A nanobody against an Mrr domain protein from Sulfurovum

The starting design was a 124-residue nanobody that laid its CDR3 along a strand of the target, with CDR1 and CDR2 resting on the neighbouring surface. The target was a restriction endonuclease type IV Mrr domain-containing protein from Sulfurovum sp. AS07-7. All structures and binding changes here were computed, and none was measured at the bench.

Target sequence: MKELVELLAKKGIVFKSLKSIDASKLKSRKKIDIYIGVDLKNSYCALFQIYKKSRFIKKDANEVVELVQRLETFNESKIKFRYIIIKSPICSKAKLFLEENDFKVVEKIDAVS

Starting nanobody, numbered sequentially rather than by an antibody scheme: QVQLQESGGGLVQAGGSLRLSCTVSGRISIVNTMGWFRQAAGKGREFVAAMDNVYGNTYHTDSVKGRFTISKDSAKNTMYLQMNSLKPEDTAVYYCAHSNEYDLDNIPGILDNWGQGTQVTVSS

Backbone model:
């Protein structure tokens, strides 16, 4: 999560508040970090960090889109911006599906891979 | 369920230095804010300093600015308050405080988990 916040800061996206949301409150047992943020323009943002080591596939993307919908219900607000960091290889169909659902996919920057 | 343990308090002469430590255990979020409050005898608690774990910003009340430095060792989950140029009016019980949140507009207010306190006494 700190890595995602730092990468967003380099792109000029800074939060004035960040609060962790336990995945169990969204009826999920996944190992995923979930944060609600408010940016400097007072927009609600969702931040997701995925700990899966295997390839991230479309099924995984569907589950994340469902989680953000549950998060909007839980927080009683529209999540205007959606950020996700995935440290494992991502299937192109999964990435496209996230982007079609207004996610910004932040990939790990590897030196030579 | 965060536990806080302060140490490093004691008696020191005016003009002297002291370093307080606070060790944090329990359920600590990667996004967190830590800080220090103090309470002099017969007075309310007042904010001293805080630091967030998001951007590394530090916050100090005006009366300690330039004299006190807040820092942390993330590997040890330990926060420090380096207190230099101590004055008798710095005499108080110092409390470590913590929050698993970050809120730029409410830094003192979000610090809602406190330790037991450590006495600092500055003699003239």
């Amino acid at each position: 999560m700190k890595e995602l916040v730092e990468l967003l800061a380099k792109k000029g996206i800074v939060f004035k508040s960040l609060k962790s949301i336990d995945a169990s409150k969204l009826k999920s047992r996944k190992k995923i970090d979930i944060y609600i943020g408010v940016d400097l323009k007072n927009s609600y943002c969702a931040l997701f960090q995925i700990y899966k080591k295997s390839r991230f596939i479309k099924k995984d993307a569907n589950e994340v889109v469902e989680l953000v919908q549950r998060l909007e219900t839980f927080n009683e607000s529209k999540i205007k911006f959606r950020y996700i960091i995935i440290k494992s290889p991502i299937c192109s169909k999964a990435k496209l599906f996230l982007e079609e659902n207004d996610f910004k996919v932040v990939e790990k920057i590897d030196a030579v891979s | 369920q965060v536990q806080l343990q302060e140490s490093g308090g004691g008696l020191v002469q005016a003009g002297g230095s002291l370093r307080l430590s606070c060790t944090v255990s329990g359920r600590i979020s990667i996004v967190n804010t830590m800080g220090w409050f103090r309470q002099a005898a017969g007075k309310g608690r007042e904010f001293v300093a805080a630091m967030d774990n998001v951007y590394g910003n530090t916050y100090h009340t005006d009366s300690v600015k330039g004299r006190f430095t807040i820092s942390k060792d993330s590997a040890k989950n330990t926060m420090y308050l380096q207190m230099n140029s101590l004055k008798p009016e710095d005499t108080a019980v110092y409390y470590c405080a913590h929050s698993n949140e970050y809120d730029l507009d409410n830094i003192p207010g979000i610090l809602d988990n406190w330790g037991q306190g450590t006495q600092v006494t500055v003699s003239s």

In CDR3, Tyr102 and Leu104 paired their backbones with target Leu18 and Lys16, and Asp105 formed a salt bridge with that lysine. In CDR2, Tyr55 lay against target Val5 and Val14 and hydrogen-bonded to the backbone of target Phe15. In CDR1, Ser29 and Val31 met target Tyr35.

The first candidate put alanine in place of Tyr55 and glutamate in place of both Asp103, which touched target Ser17, and the salt-bridging Asp105. According to the prediction, it bound far worse than the start. It could not be placed reliably, though losing the tyrosine's ring and hydroxyl was a plausible cause.

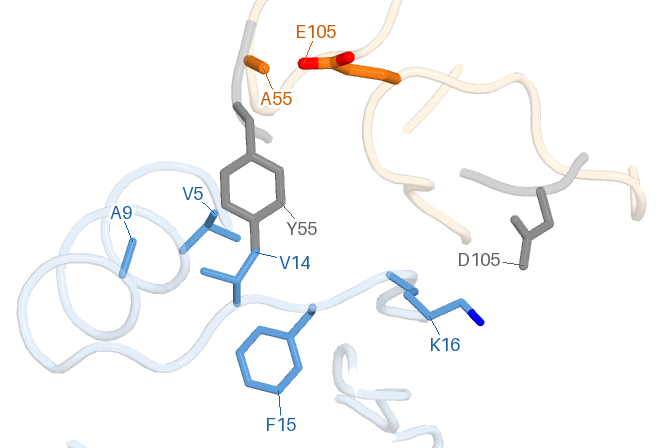
Alanine for Tyr55 and glutamate for Asp105 near target Val5, Phe15 and Lys16, with old side chains gray, new ones orange and target residues blue. Only one of the repeated predictions is pictured each time, with dashes for its possible hydrogen bonds; the discussion ignores those that don't recur across predictions.

Next came phenylalanine in place of Tyr55 and alanine in place of Val54, which leaned on target Leu18. The pair seemed to diminish predicted affinity sharply, leaving no dependable pose. Both trimmed a contacting side chain, so either might have been responsible.

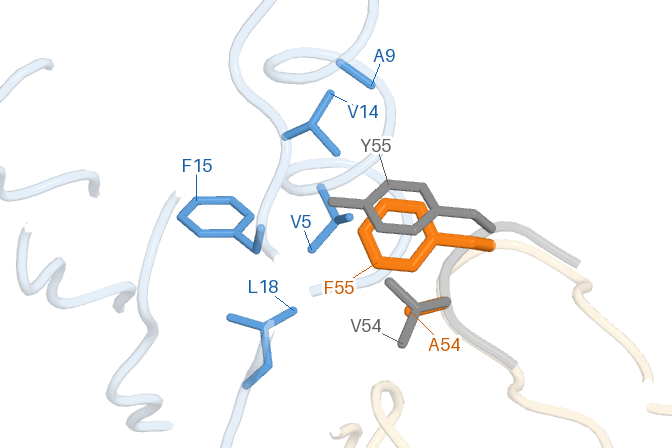
Phenylalanine for Tyr55 and alanine for Val54, near target Val5, Phe15 and Leu18.

Another candidate had leucine and serine in place of the strand-pairing Tyr102 and Leu104, plus phenylalanine in place of Ile30, which grazed target Lys2, Asp33 and Tyr35. Set against the start, it was a much weaker binder in the model. Its position was too uncertain to show why.

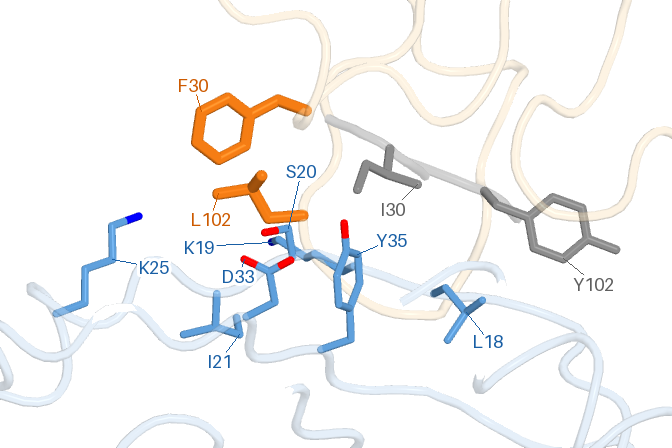
Leucine for Tyr102 and phenylalanine for Ile30, laid onto the earlier pose near target Leu18, Asp33 and Tyr35.

Consider glutamate in place of Ser29, which hydrogen-bonded to target Tyr35, together with leucine in place of Ile30 and threonine in place of Tyr55. This hurt predicted binding badly. No clear pose emerged, perhaps because the serine and tyrosine hydrogen bonds were disturbed together.

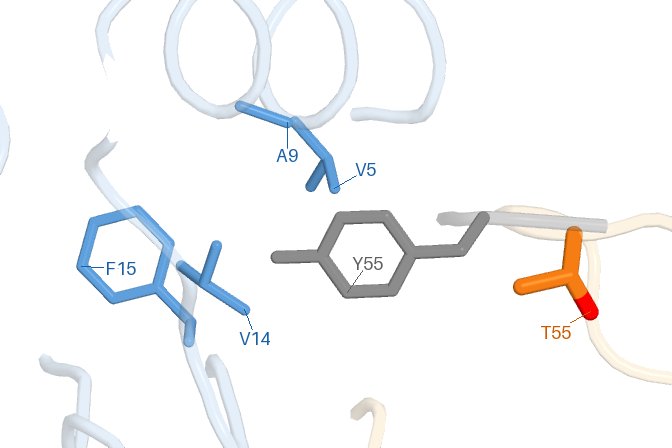
Threonine for Tyr55, near target Val5, Val14 and Phe15.

Methionine then went in place of Glu101, which lay along target Lys19, and tryptophan in place of Tyr102, which touched target Lys16 and Ser17. The prediction had this variant binding worse than the start. Without a trustworthy pose, the cause remained open.

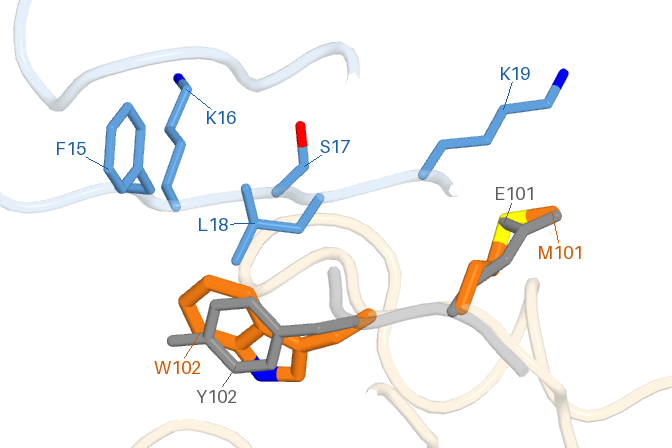
Tryptophan for Tyr102 and methionine for Glu101, beside target Phe15 through Lys19.

Isoleucine in place of Asn53, which only brushed target Lys2, was paired with leucine in place of Tyr102. Computed affinity appeared to fall steeply, and the nanobody had no settled position. Leucine may have been a poor substitute for a flat ring against the strand, but it was not tested alone.

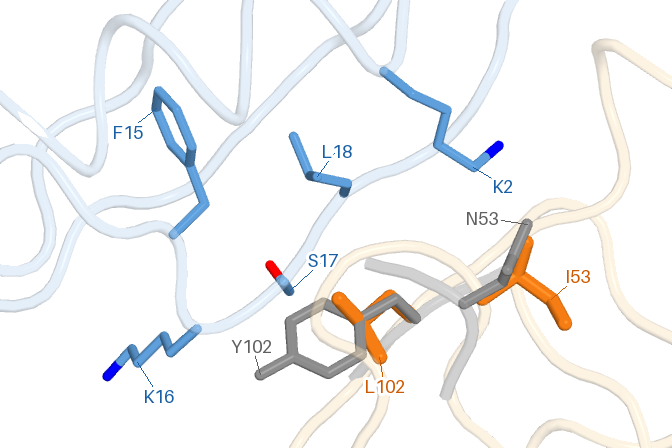
Leucine for Tyr102 and isoleucine for Asn53, near target Lys2, Lys16 and Ser17.

The next candidate carried phenylalanine in place of Val54, beside target Leu18, and histidine in place of Asp105, the partner of target Lys16. Relative to the start, it was a far weaker predicted binder. Crowding or loss of the salt bridge could explain this, though there was no reliable pose to check.

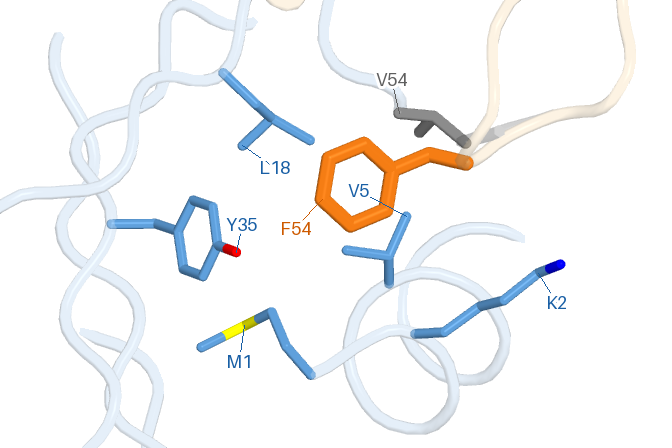
Phenylalanine for Val54, laid onto the earlier pose near target Val5, Leu18 and Tyr35.

Take alanine in place of Val31, which contacted target Leu18 and Tyr35, with leucine in place of Tyr102 and phenylalanine in place of Leu104 along the strand. Modelled binding suffered greatly. The placement was uncertain, and the three effects could not be separated.

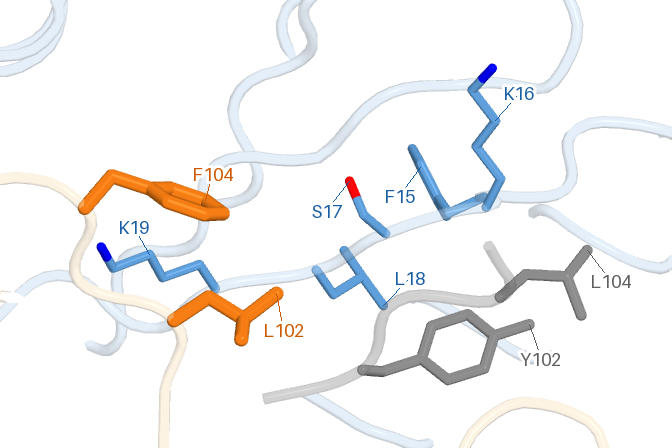
Phenylalanine for Leu104 and leucine for Tyr102, laid onto the earlier pose beside target Phe15 through Lys19.

Phenylalanine in place of Tyr55 was then tried alone, removing just the hydroxyl that reached the backbone of target Phe15. According to the prediction, it bound far worse than the start. Although no firm pose resulted, so small a change suggested that this hydrogen bond was an important anchor.

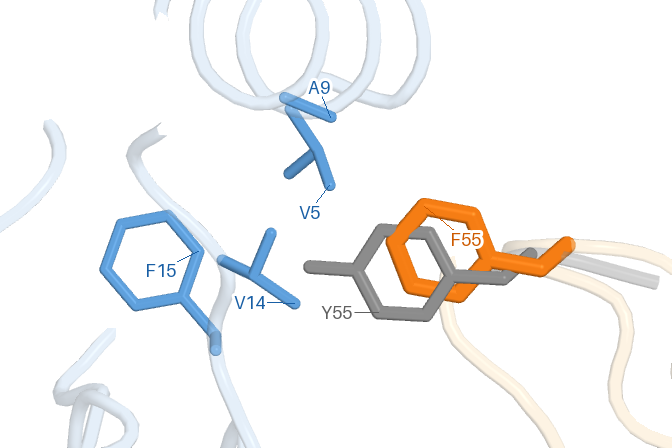
Phenylalanine for Tyr55, near target Val5, Val14 and Phe15.

Leucine in place of Val31 lengthened the side chain facing target Leu18 and Tyr35. It seemed to enhance predicted affinity, and this became the working design. The leucine touched target Met1, Lys2 and Tyr35, and its backbone hydrogen-bonded to that tyrosine. Its longer reach probably seated CDR1 more snugly.

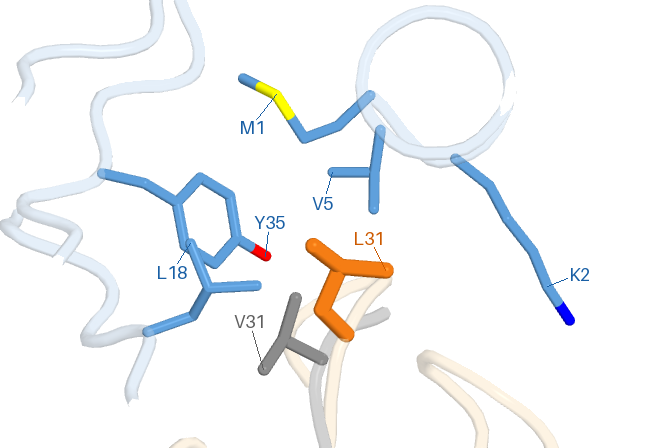
Leucine for Val31, near target Met1, Lys2 and Tyr35.

On that background, leucines went in place of Ile30, still at the margin of the interface, and Asn32, which had no lasting contact. Set against the working design, this was a stronger predicted binder, and both were kept. Leu32 nestled against target Leu18, Lys19 and Tyr35, while Leu30 touched target Asp22 and hydrogen-bonded through its backbone to target Ser20. Elsewhere in the binder, Asn100 paired its backbone with target Ser20, Val54 reached target Val5, and Leu31 lost its contacts. The interface had apparently shifted, covering a hydrophobic patch and extending the strand pairing, though neither leucine could be credited alone.

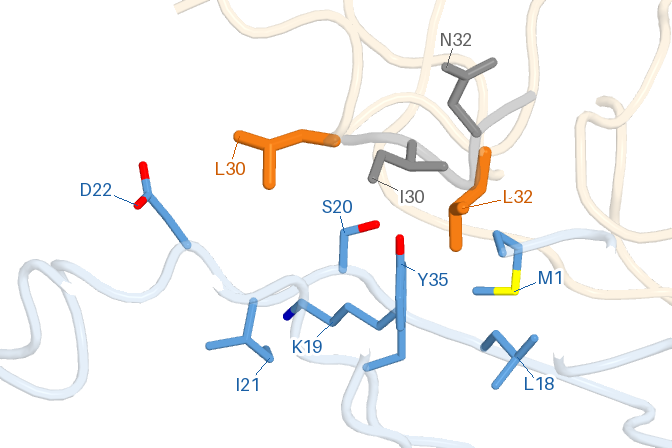
Leucines for Ile30 and Asn32 near target Leu18, Ser20, Asp22 and Tyr35, with the old binder laid onto the new pose.

Consider next tyrosine in place of Leu32, on that patch, and tryptophan in place of Tyr55, by target Val5 and Phe15. They hurt predicted binding severely, and no convincing pose remained. Either larger ring may have been too bulky, and tryptophan also lacked the anchoring hydroxyl.

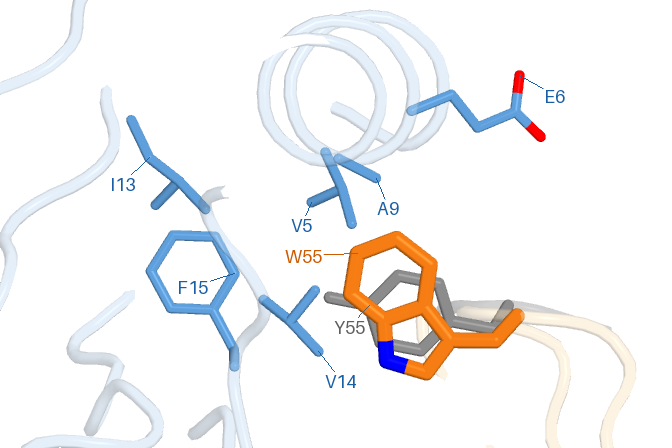
Tryptophan for Tyr55, near target Val5, Val14 and Phe15.

Phenylalanines then went in place of Tyr55, Asn100 and Tyr102, which hydrogen-bonded to target Phe15, Ser20 and Leu18, respectively. The variant was predicted to bind far worse than the working design. Backbone pairing survived, and binder Arg27 gained a salt bridge to target Asp33. However, the side-chain bonds to the backbones of target Phe15 and Ser20 vanished, as did the packing of binder residue 102 against target Ser17. Strand pairing apparently needed support from side chains.

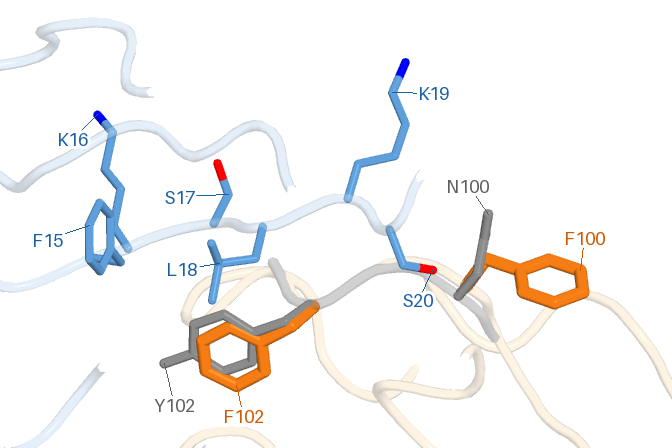
Phenylalanines for Tyr102 and Asn100, beside target Phe15 through Ser20.

Valine in place of Glu101 removed a negative charge next to target Lys19. It seemed to leave predicted affinity about the same, and the working design stayed as it was. Valine also lay against the lysine, suggesting that packing mattered more than charge there.

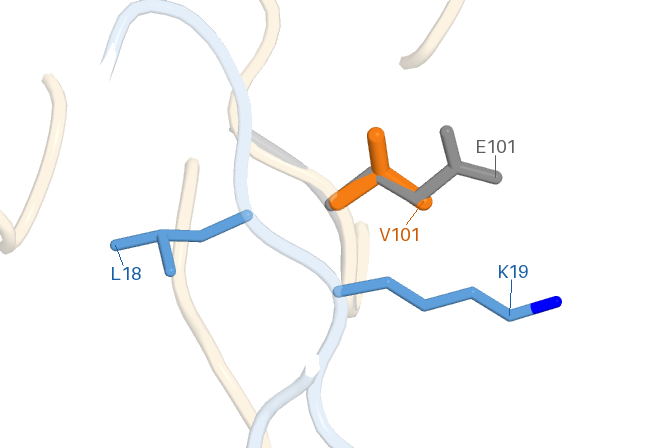
Valine for Glu101, beside target Leu18 and Lys19.

Valine in place of Glu101 returned alongside valine in place of the now disengaged Leu31 and arginine in place of Leu104, which paired with and rested on target Lys16. Compared with the working design, this was a stronger binder in the model, and all three were carried forward. Val101 and Arg104 kept their predecessors' contacts, Val31 made no steady ones, and the backbone of binder Ser29 gained a hydrogen bond to target Tyr35. A subtle resettling of CDR1 may have helped, but the contacts did not single out a substitution.

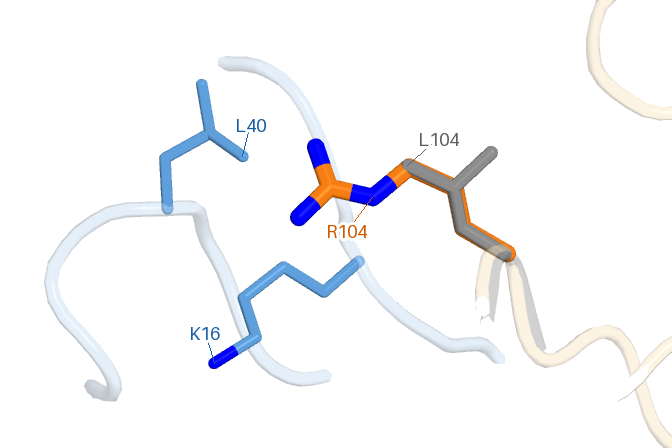
Arginine for Leu104, near target Lys16 and Leu40.

Now take isoleucine in place of Tyr55, which still engaged target Val5 and Phe15. It hurt predicted binding. Isoleucine merely skimmed target Lys2 and Val5 and made no hydrogen bond, again suggesting a need for tyrosine's reach and hydroxyl.

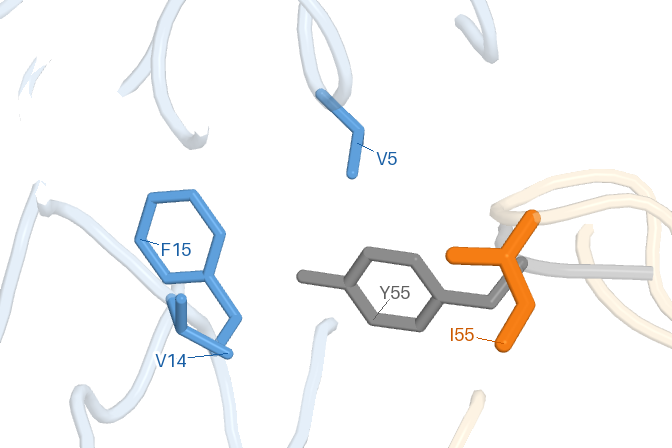
Isoleucine for Tyr55, near target Val5, Val14 and Phe15.

Phenylalanine in place of Leu32, which touched target Leu18, Lys19, Ser20 and Tyr35, came with threonine in place of Arg104, opposite target Lys16. According to the prediction, this bound far worse than the working design. Threonine kept the pairing and added a hydrogen bond, but Phe32 found no stable contact, and binder Ser29 and Leu30 lost their hydrogen bonds to the target. The ring probably dislodged CDR1, although it was not tested separately.

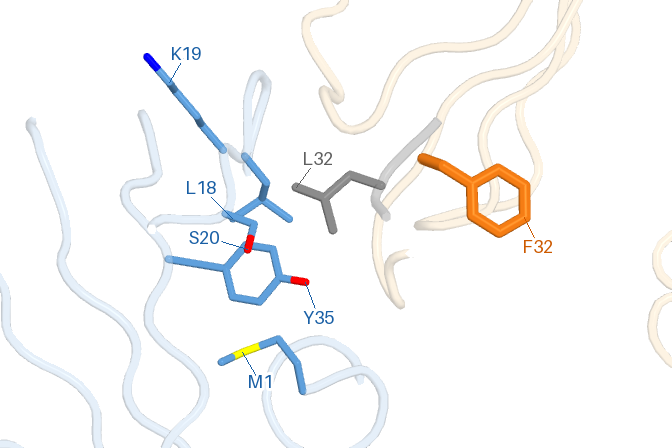
Phenylalanine for Leu32, near target Leu18, Lys19, Ser20 and Tyr35.

The best design overall therefore had leucines in place of Ile30 and Asn32, valine in place of Glu101 and arginine in place of Leu104, with Val31 restored. Its interface was modelled with confidence, and it was predicted to bind far better than the start.

Final sequence: QVQLQESGGGLVQAGGSLRLSCTVSGRISLVLTMGWFRQAAGKGREFVAAMDNVYGNTYHTDSVKGRFTISKDSAKNTMYLQMNSLKPEDTAVYYCAHSNVYDRDNIPGILDNWGQGTQVTVSS

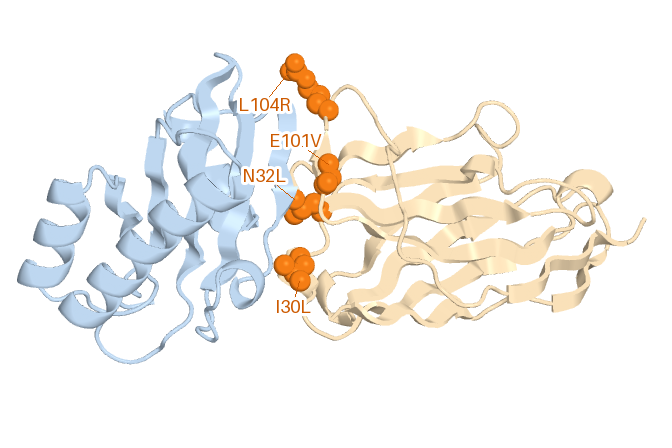
The whole final complex, with the target pale blue, the binder pale orange and side chains that differ from the start as orange spheres.

The predictions favored a binder whose residues 100, 102 and 104 paired backbones with target Ser20, Leu18 and Lys16. Asparagine at 100 and tyrosine at 102 looked worth keeping, although they were only replaced in combinations. Binder position 101 accepted glutamate or valine, and 104 accepted leucine or arginine. Beside the strand, they favored an aliphatic Leu32 against target Leu18 and Tyr35, supported by hydrogen bonds from binder Ser29 and the Leu30 backbone, and a compact Val54 against target Val5 and Leu18. The clearest preference was for binder Tyr55, with its hydroxyl on the backbone of target Phe15. The changes to avoid were replacing that tyrosine and, on less direct evidence, putting an aromatic ring at binder position 32 or giving up Tyr102.